# Antibody Fv substitutions against an FAD-dependent pyridine nucleotide-disulfide oxidoreductase

The target is an FAD-dependent pyridine nucleotide-disulfide oxidoreductase from Actinomycetes, possibly one domain of it.

Target sequence: MAVPVQDLRQLLDSAEPGAALVHVEGRYVVAGSAELDTPELRGALSVVTREELLERAGGQPVAERDLEEIAAALAAAVDNRGG

Starting Fv, with heavy (HC) and light (LC) chains each numbered sequentially: VH: EVQLVQSGAEVKKPGSSVKVSCKASGGSFSNYAISWVRQAPGQGLEWMGAIDLMFDVTNYAQKFQGRVTITADESTSTAYMELSSLRSEDTAVYYCARGRGFSSALDYWGQGTLVTVSS VL: NFMLTQPHSVSESPGKTVTISCTRSSGSISKYYVQWYQQRPGSAPTTVIYEDDKRPSGVPDRFSGSIDSSSNSASLTISGLKTEDEADYYCQSSIYSSLITVFGGGTKLTVL

The two are predicted to dock like this:
Amino acid sequence: MAVPVQDLRQLLDSAEPGAALVHVEGRYVVAGSAELDTPELRGALSVVTREELLERAGGQPVAERDLEEIAAALAAAVDNRGG
Amino acid sequence: EVQLVQSGAEVKKPGSSVKVSCKASGGSFSNYAISWVRQAPGQGLEWMGAIDLMFDVTNYAQKFQGRVTITADESTSTAYMELSSLRSEDTAVYYCARGRGFSSALDYWGQGTLVTVSS
Amino acid sequence: NFMLTQPHSVSESPGKTVTISCTRSSGSISKYYVQWYQQRPGSAPTTVIYEDDKRPSGVPDRFSGSIDSSSNSASLTISGLKTEDEADYYCQSSIYSSLITVFGGGTKLTVL
């Protein structure tokens, strides 16, 4: 399953505390910590948090070239876990 | 301050295996990639493979596929590289290195581990 | 996969400028970051340029990196050469999404 670059952009731009990209019911969702506790996202697979991406990137801005590579890497990682 | 400390030098016989450790300290471990790079005497840098702990992915250079295994133990912040079926041309200094960001720039290098394969 | 090709050696006098090339065999040089490493005998490599043209803290601004899409190559330029710049230099690039890294063959810089 491909990770859209726009979802990564949305994640990085999120102001929500604990913002994360999660995988649920065959789709990706950007959610804050409060949303992650809801029934709609119960059981969602955490893919990456905003804080993890920024720590590894060394802060913002994150280049478009990086977003494309990150999206491809996440897609490969999810495929490997899902089999 | 991130530091990568590798296990000590080894002398091995042809046909055996070697496992080199790379312990990270002074920063997070599980959100990064660790590459293994070797350098034979008088030769250039040769990438062997890497493990990316953020995405739980491992890959190897084609030359080493089937002989190299890269693993990590997050509880001890240690990465490992094991090279099997050793030959004299495997004599080299083996480095671990941690990448910067998503560019795979290798900015934190271990001190290197000399592996000598005596025939 | 791809290859990165560097000249085997370059030389130049102190105070002058040298450029070391790094040519990519397939795929676009500008799509993926290029790093440059300096290695003195007996030491681990150190980064002098990362992400095409950025310098780590402590690397003098006489070291610069550039990308030339038309020749599909990267260059390391060292101006105001000093004898301490005599070292081996390696370019490196990766396809991060595939977790693949390639080093160039290395260039021995002699400062005469």

Every structure and outcome here is computed, and none rests on a binding measurement.

Design 1. HC p.Asn31Lys/p.Met54Glu ranks far lower than the starting sequence, which remains the parent sequence. HC Asn31 originally touches target Glu52 and hydrogen-bonds to Glu55, while HC Met54 lies against target Glu52 and Arg56. The variant cannot be placed reliably on the target, so its contacts are unknown. A carboxylate at HC 54 may be repelled by target Glu52, but the two substitutions cannot be judged separately.

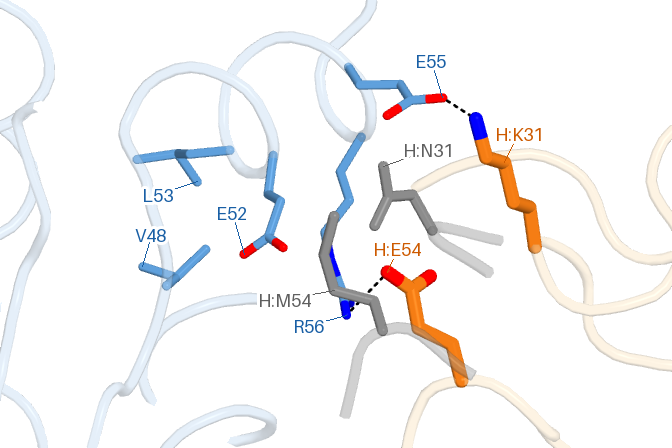
HC p.Asn31Lys/p.Met54Glu near target Glu52, Glu55 and Arg56, with old side chains in gray, new ones in orange and target residues in blue. Throughout, dashed lines are the polar contacts of just the one model drawn; the description keeps to bonds found in a majority of the models.

Design 2. HC p.Asn31Leu is predicted to be beneficial and is carried forward. Leucine gives up the hydrogen bond to target Glu55, rests against both Glu52 and Glu55, and keeps a backbone hydrogen bond to target Arg56. LC Ser97 also gains a hydrogen bond to target Glu69. Glutamate has nonpolar methylene groups beneath its charged tip, and covering these may be worth more than the lost polar contact.

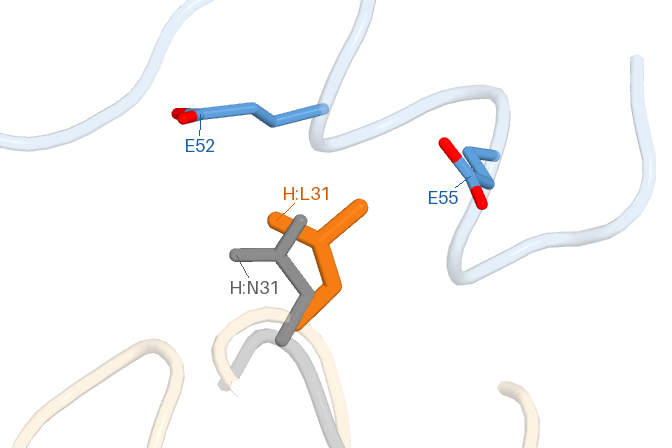
HC p.Asn31Leu beside target Glu52 and Glu55.

Design 3. HC p.Met54Trp is strongly disfavored by the calculation. In the parent sequence, the methionine fits among target Val48, Glu52, Leu53 and Arg56. With tryptophan, no dependable model of the complex emerges. The rigid indole is probably too large for a space that a flexible, unbranched side chain can enter.

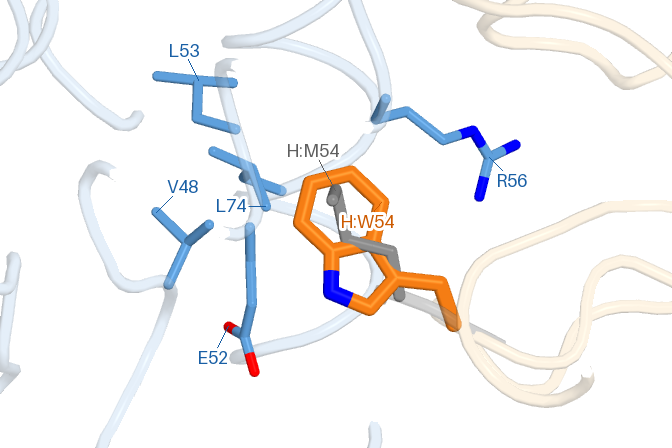
HC p.Met54Trp among target Val48, Glu52, Leu53, Arg56 and Leu74.

Design 4. HC p.Met54Phe/LC p.Ser97Arg is predicted to be neutral, and the parent sequence stays. Phenylalanine retains the methionine's contacts with target Val48, Leu53 and Arg56, though not Glu52. LC Arg97 replaces the serine's hydrogen bonds to target Glu69 with a salt bridge, while LC Tyr96 loses its hold on target Arg56. A single ring appears to fit at HC 54, although gains and losses may cancel across the pair.

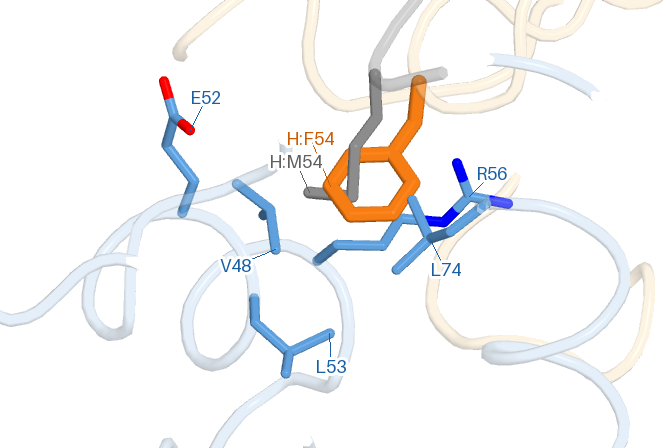
HC p.Met54Phe with target Val48, Glu52, Leu53, Arg56 and Leu74.

Design 5. HC p.Ser28Arg/LC p.Ile95Arg ranks higher, and both substitutions enter the parent sequence. Where HC Ser28 hydrogen-bonds to target Glu55, the longer arginine forms salt bridges with Glu52 and Glu55. LC 95 only grazes target Glu69 with either side chain in these models. Positive charge plausibly suits both acidic surroundings. The contacts point toward HC Arg28, but neither substitution is tested alone.

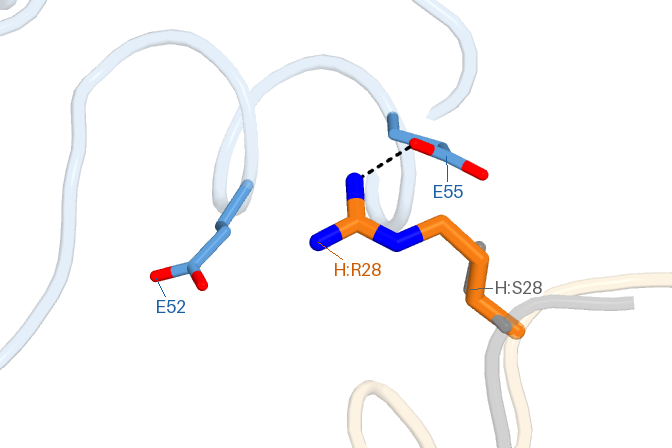
HC p.Ser28Arg next to target Glu52 and Glu55.

Design 6. HC p.Val57Leu is favored by the calculation and is kept. Valine contacts target Ala77, whereas leucine lies across Ala73 and Ala76 on the same helix. LC Tyr96 loses a backbone hydrogen bond to target Glu69. Alanines make a low, nonpolar surface, which the extra reach of leucine may cover more effectively.

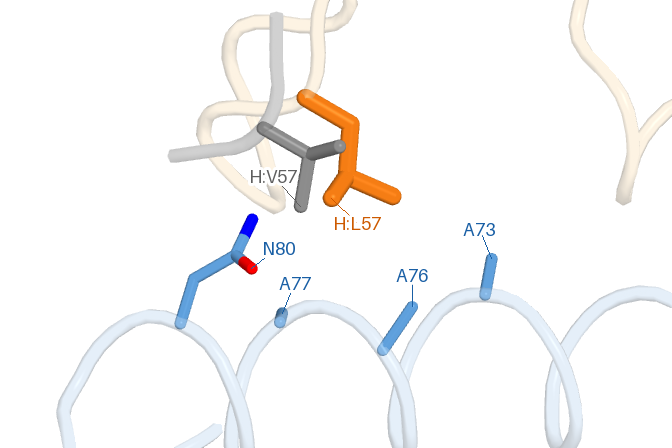
HC p.Val57Leu alongside target Ala73, Ala76, Ala77 and Asn80.

Design 7. The double reversion HC p.Leu57Val/LC p.Arg95Ile ranks lower than the parent sequence. Valine leaves target Ala73 and Ala76 and makes only marginal contact with Ala77 and Asn80. LC Arg95 forms a salt bridge with target Glu69 in the model of the current parent sequence, and isoleucine cannot replace it. The result agrees with design 6, but does not show how much the arginine contributes.

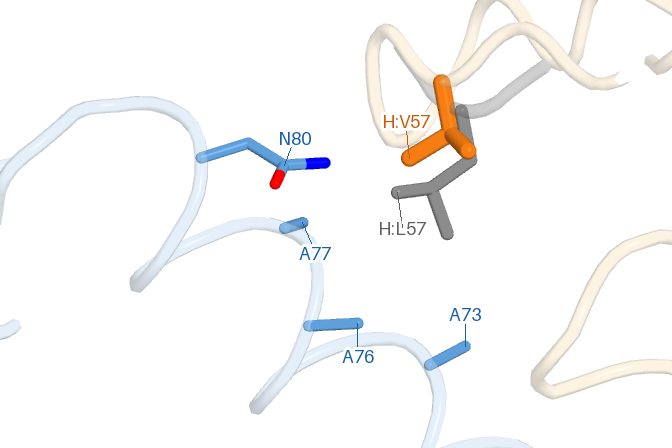
HC p.Leu57Val with target Ala73, Ala76, Ala77 and Asn80.

Design 8. HC p.Leu31Met/p.Tyr32Arg is predicted to be deleterious. Methionine still touches target Glu52 but lacks the leucine's contact with Glu55 and its backbone hydrogen bond to Arg56. HC Tyr32 leans on target Arg56, whereas the new arginine hardly reaches Glu55 or Arg56. The added charge finds no salt bridge, and the looser fit at either position could account for the decline.

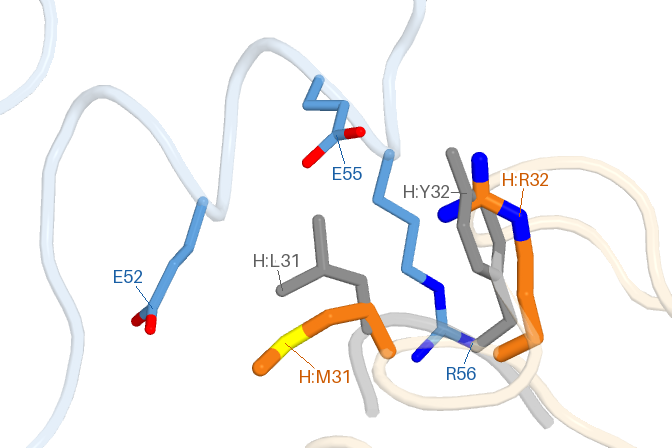
HC p.Leu31Met/p.Tyr32Arg near target Glu52, Glu55 and Arg56.

Design 9. With HC p.Phe102His, the design ranks far lower. The phenylalanine, in CDR-H3, sits among target Leu53, Arg56, Ala57 and Ile70, spanning two helical segments. The histidine variant yields no trustworthy arrangement of the complex. Imidazole is smaller and more polar than a phenyl ring, which suggests that this largely hydrophobic site needs more than aromatic character.

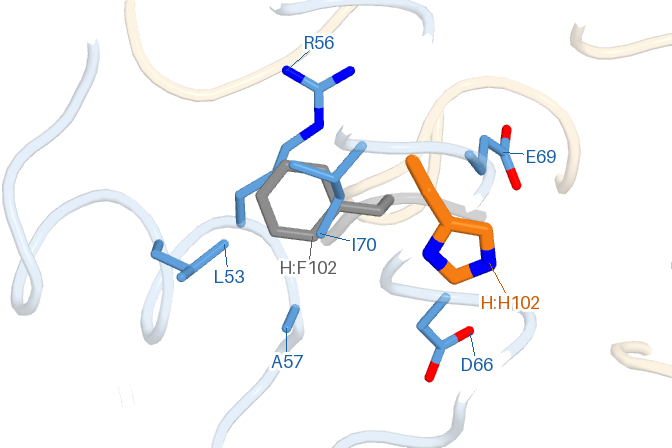
HC p.Phe102His among target Leu53, Arg56, Ala57 and Ile70.

Design 10. HC p.Leu31Lys is disfavored by the calculation. Lysine forms a salt bridge with target Glu52 and preserves the backbone hydrogen bond to Arg56, but no longer covers Glu55. LC Tyr96 also loses contact with target Ile70. Ion pairs must repay the cost of removing water from their charges, and this one seems to offer less than the leucine's packing.

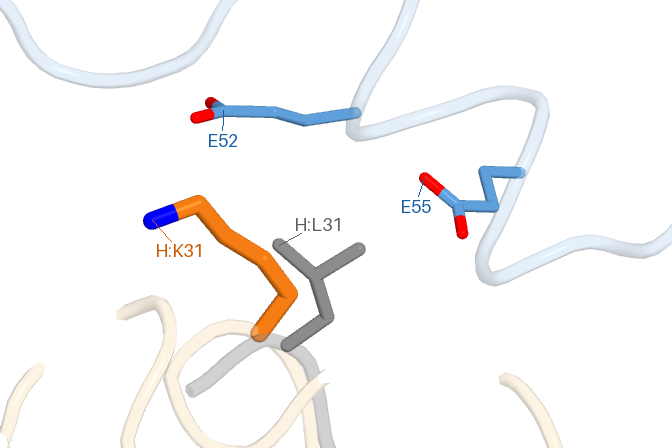
HC p.Leu31Lys beside target Glu52 and Glu55.

Design 11. HC p.Leu31Asp/p.Phe55Ile is predicted to be strongly deleterious. Aspartate gives up the leucine's packing and brings a negative charge close to target Glu55. HC Phe55 spans target Ile70, Ala73, Leu74 and Ala77, of which isoleucine reaches only Ala73 and Leu74. The neighboring HC Met54 and Leu57 lose contacts too. Charge repulsion and reduced hydrophobic coverage probably both matter, in unknown proportions.

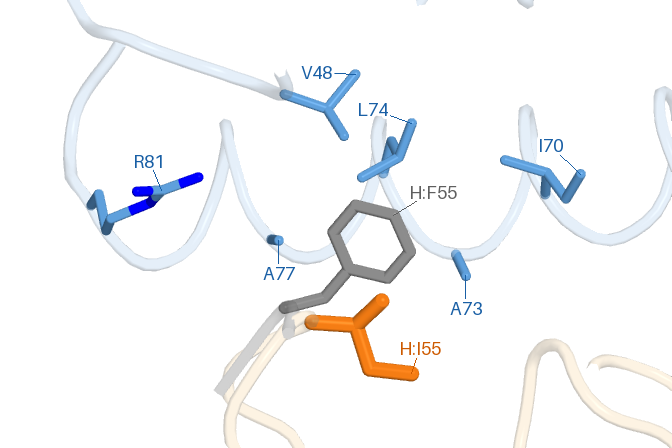
HC p.Phe55Ile facing target Ile70, Ala73, Leu74 and Ala77.

Design 12. HC p.Ala33Thr ranks about level with the parent sequence and is not retained. Alanine scarcely meets target Arg56, while threonine hydrogen-bonds to it. HC Phe55 and LC Ser97 also add contacts with target Val48 and Ala72, respectively. These gains do not explain the unchanged ranking, though target Arg56 already has polar partners and may profit little from another.

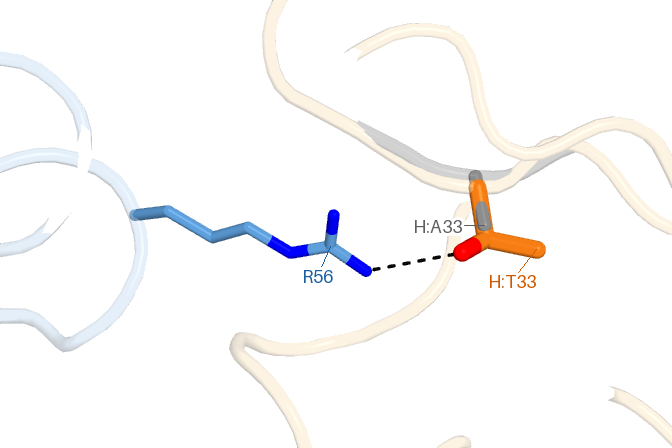
HC p.Ala33Thr next to target Arg56.

Design 13. For HC p.Phe102Val/LC p.Ser97Val, the ranking is much lower. HC Val102 touches target Asp66 and Ile70 but misses Leu53, Arg56 and Ala57, and HC Met54 loses target Val48 and Leu53. LC Val97 stays against target Glu69 without the serine's hydrogen bonds. Together with design 9, this suggests that HC 102 needs a large nonpolar side chain, although the LC substitution may share the cost.

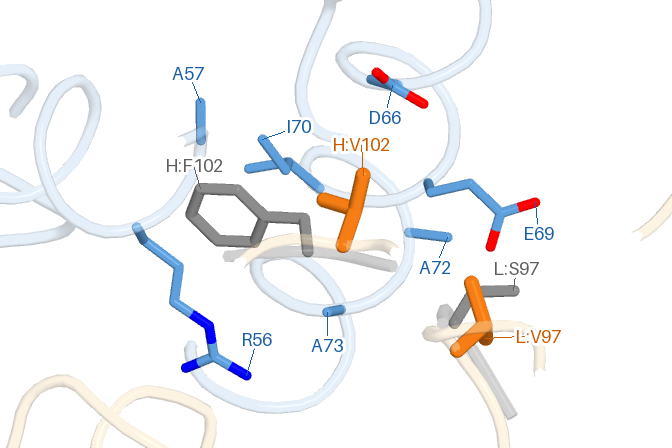
HC p.Phe102Val/LC p.Ser97Val with target Arg56, Ala57, Asp66, Glu69 and Ile70.

Design 14. HC p.Leu31Tyr ranks lower. Tyrosine contacts target Glu52 and Glu55, as leucine does, and extends to Glu51, but the backbone hydrogen bond to Arg56 disappears. HC Phe55 and LC Tyr96 both lose contact with target Ile70. The bulky ring may shift the way the Fv sits, widening local contact at the expense of the hydrophobic center.

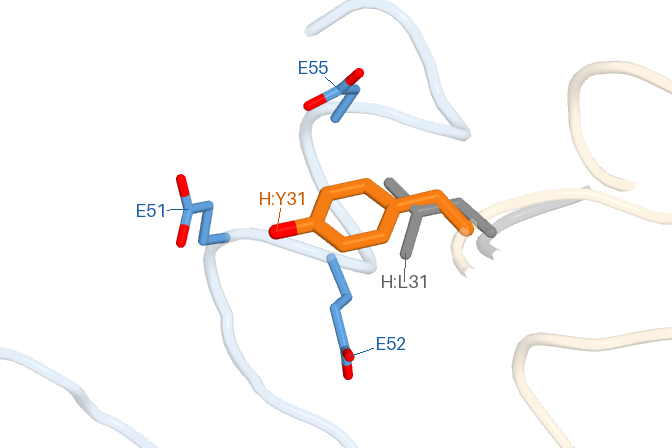
HC p.Leu31Tyr near target Glu51, Glu52 and Glu55.

Design 15. HC p.Leu31Arg/LC p.Ser97Arg is heavily disfavored by the calculation. HC Arg31 trades the leucine's packing against target Glu55 for a salt bridge, and LC Arg97 forms another with target Glu69 in place of the serine's side-chain hydrogen bond. Meanwhile, HC Met54 loses target Val48 and Leu53, and HC Phe55 loses target Ile70. The ion pairs apparently fail to offset this lost packing. LC Arg97 also occurs in the neutral design 4, which casts suspicion on HC Arg31, but the backgrounds differ.

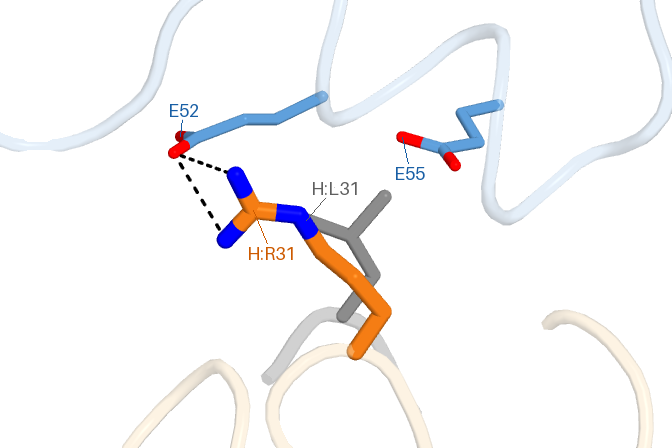
HC p.Leu31Arg beside target Glu52 and Glu55.

Design 16. HC p.Asp52Arg/LC p.Lys31Asp ranks far lower. In the parent sequence, HC Asp52 forms a salt bridge with target Arg56, and LC Lys31 only brushes target Arg65. The variant's placement is too uncertain for contacts to be read. Setting an arginine opposite target Arg56 is the likelier cause, since it would turn attraction into repulsion, but neither charge reversal is isolated.

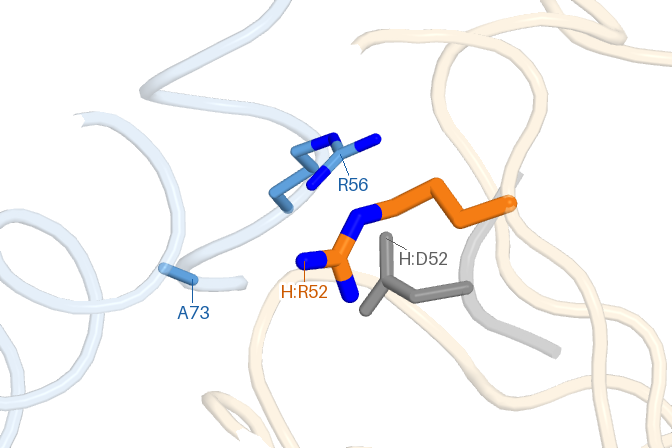
HC p.Asp52Arg with target Arg56 and Ala73.

The best sequence overall is design 6, which carries HC p.Ser28Arg/p.Asn31Leu/p.Val57Leu and LC p.Ile95Arg. It ranks far higher than the starting sequence, and its interface is predicted with confidence.

Final sequence: VH: EVQLVQSGAEVKKPGSSVKVSCKASGGRFSLYAISWVRQAPGQGLEWMGAIDLMFDLTNYAQKFQGRVTITADESTSTAYMELSSLRSEDTAVYYCARGRGFSSALDYWGQGTLVTVSS VL: NFMLTQPHSVSESPGKTVTISCTRSSGSISKYYVQWYQQRPGSAPTTVIYEDDKRPSGVPDRFSGSIDSSSNSASLTISGLKTEDEADYYCQSSRYSSLITVFGGGTKLTVL

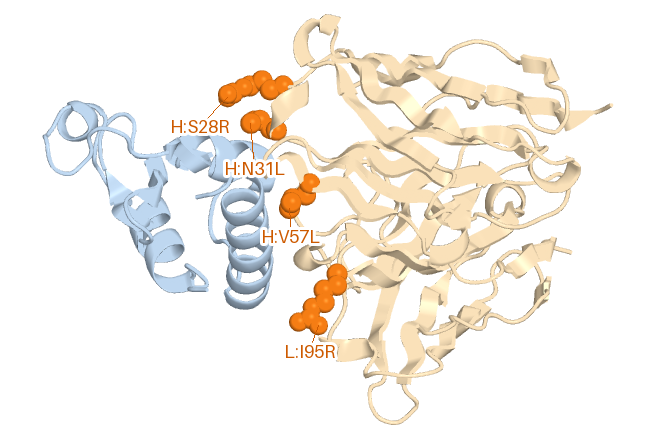
The whole final complex, with the target in pale blue, the Fv in pale orange and side chains that differ from the start as orange spheres.

The predictions favor a binder that covers the target's nonpolar helical surfaces and surrounds target Arg56. At the center, they favor phenylalanine at HC 102 against target Leu53, Ala57 and Ile70, and methionine at HC 54 against target Val48 and Leu53, where phenylalanine may also be tolerated. HC Phe55 and Leu57 extend the hydrophobic cover from target Ile70 to Ala77, with leucine preferred to the shorter valine. Target Arg56 is met by the negative charge of HC Asp52, by LC Tyr96, and by backbone hydrogen bonds from HC Leu31 and Gly101.

Near the acidic patches, the preference depends on position. Arginines at HC 28 and LC 95 are favored as a pair. In the final model, the former reaches target Glu51 and Glu55, and the latter target Glu69, which also hydrogen-bonds to LC Ser97. At HC 31, leucine ranks above asparagine, lysine and tyrosine, even though it faces glutamates.

The predictions argue against tryptophan at HC 54 and smaller or more polar residues at HC 102. On the weaker evidence of paired substitutions, they also disfavor acidic residues near target Glu52 and Glu55, and positive charge opposite target Arg56. An added salt bridge or hydrogen bond does not by itself raise the ranking, particularly when nonpolar packing is lost in exchange.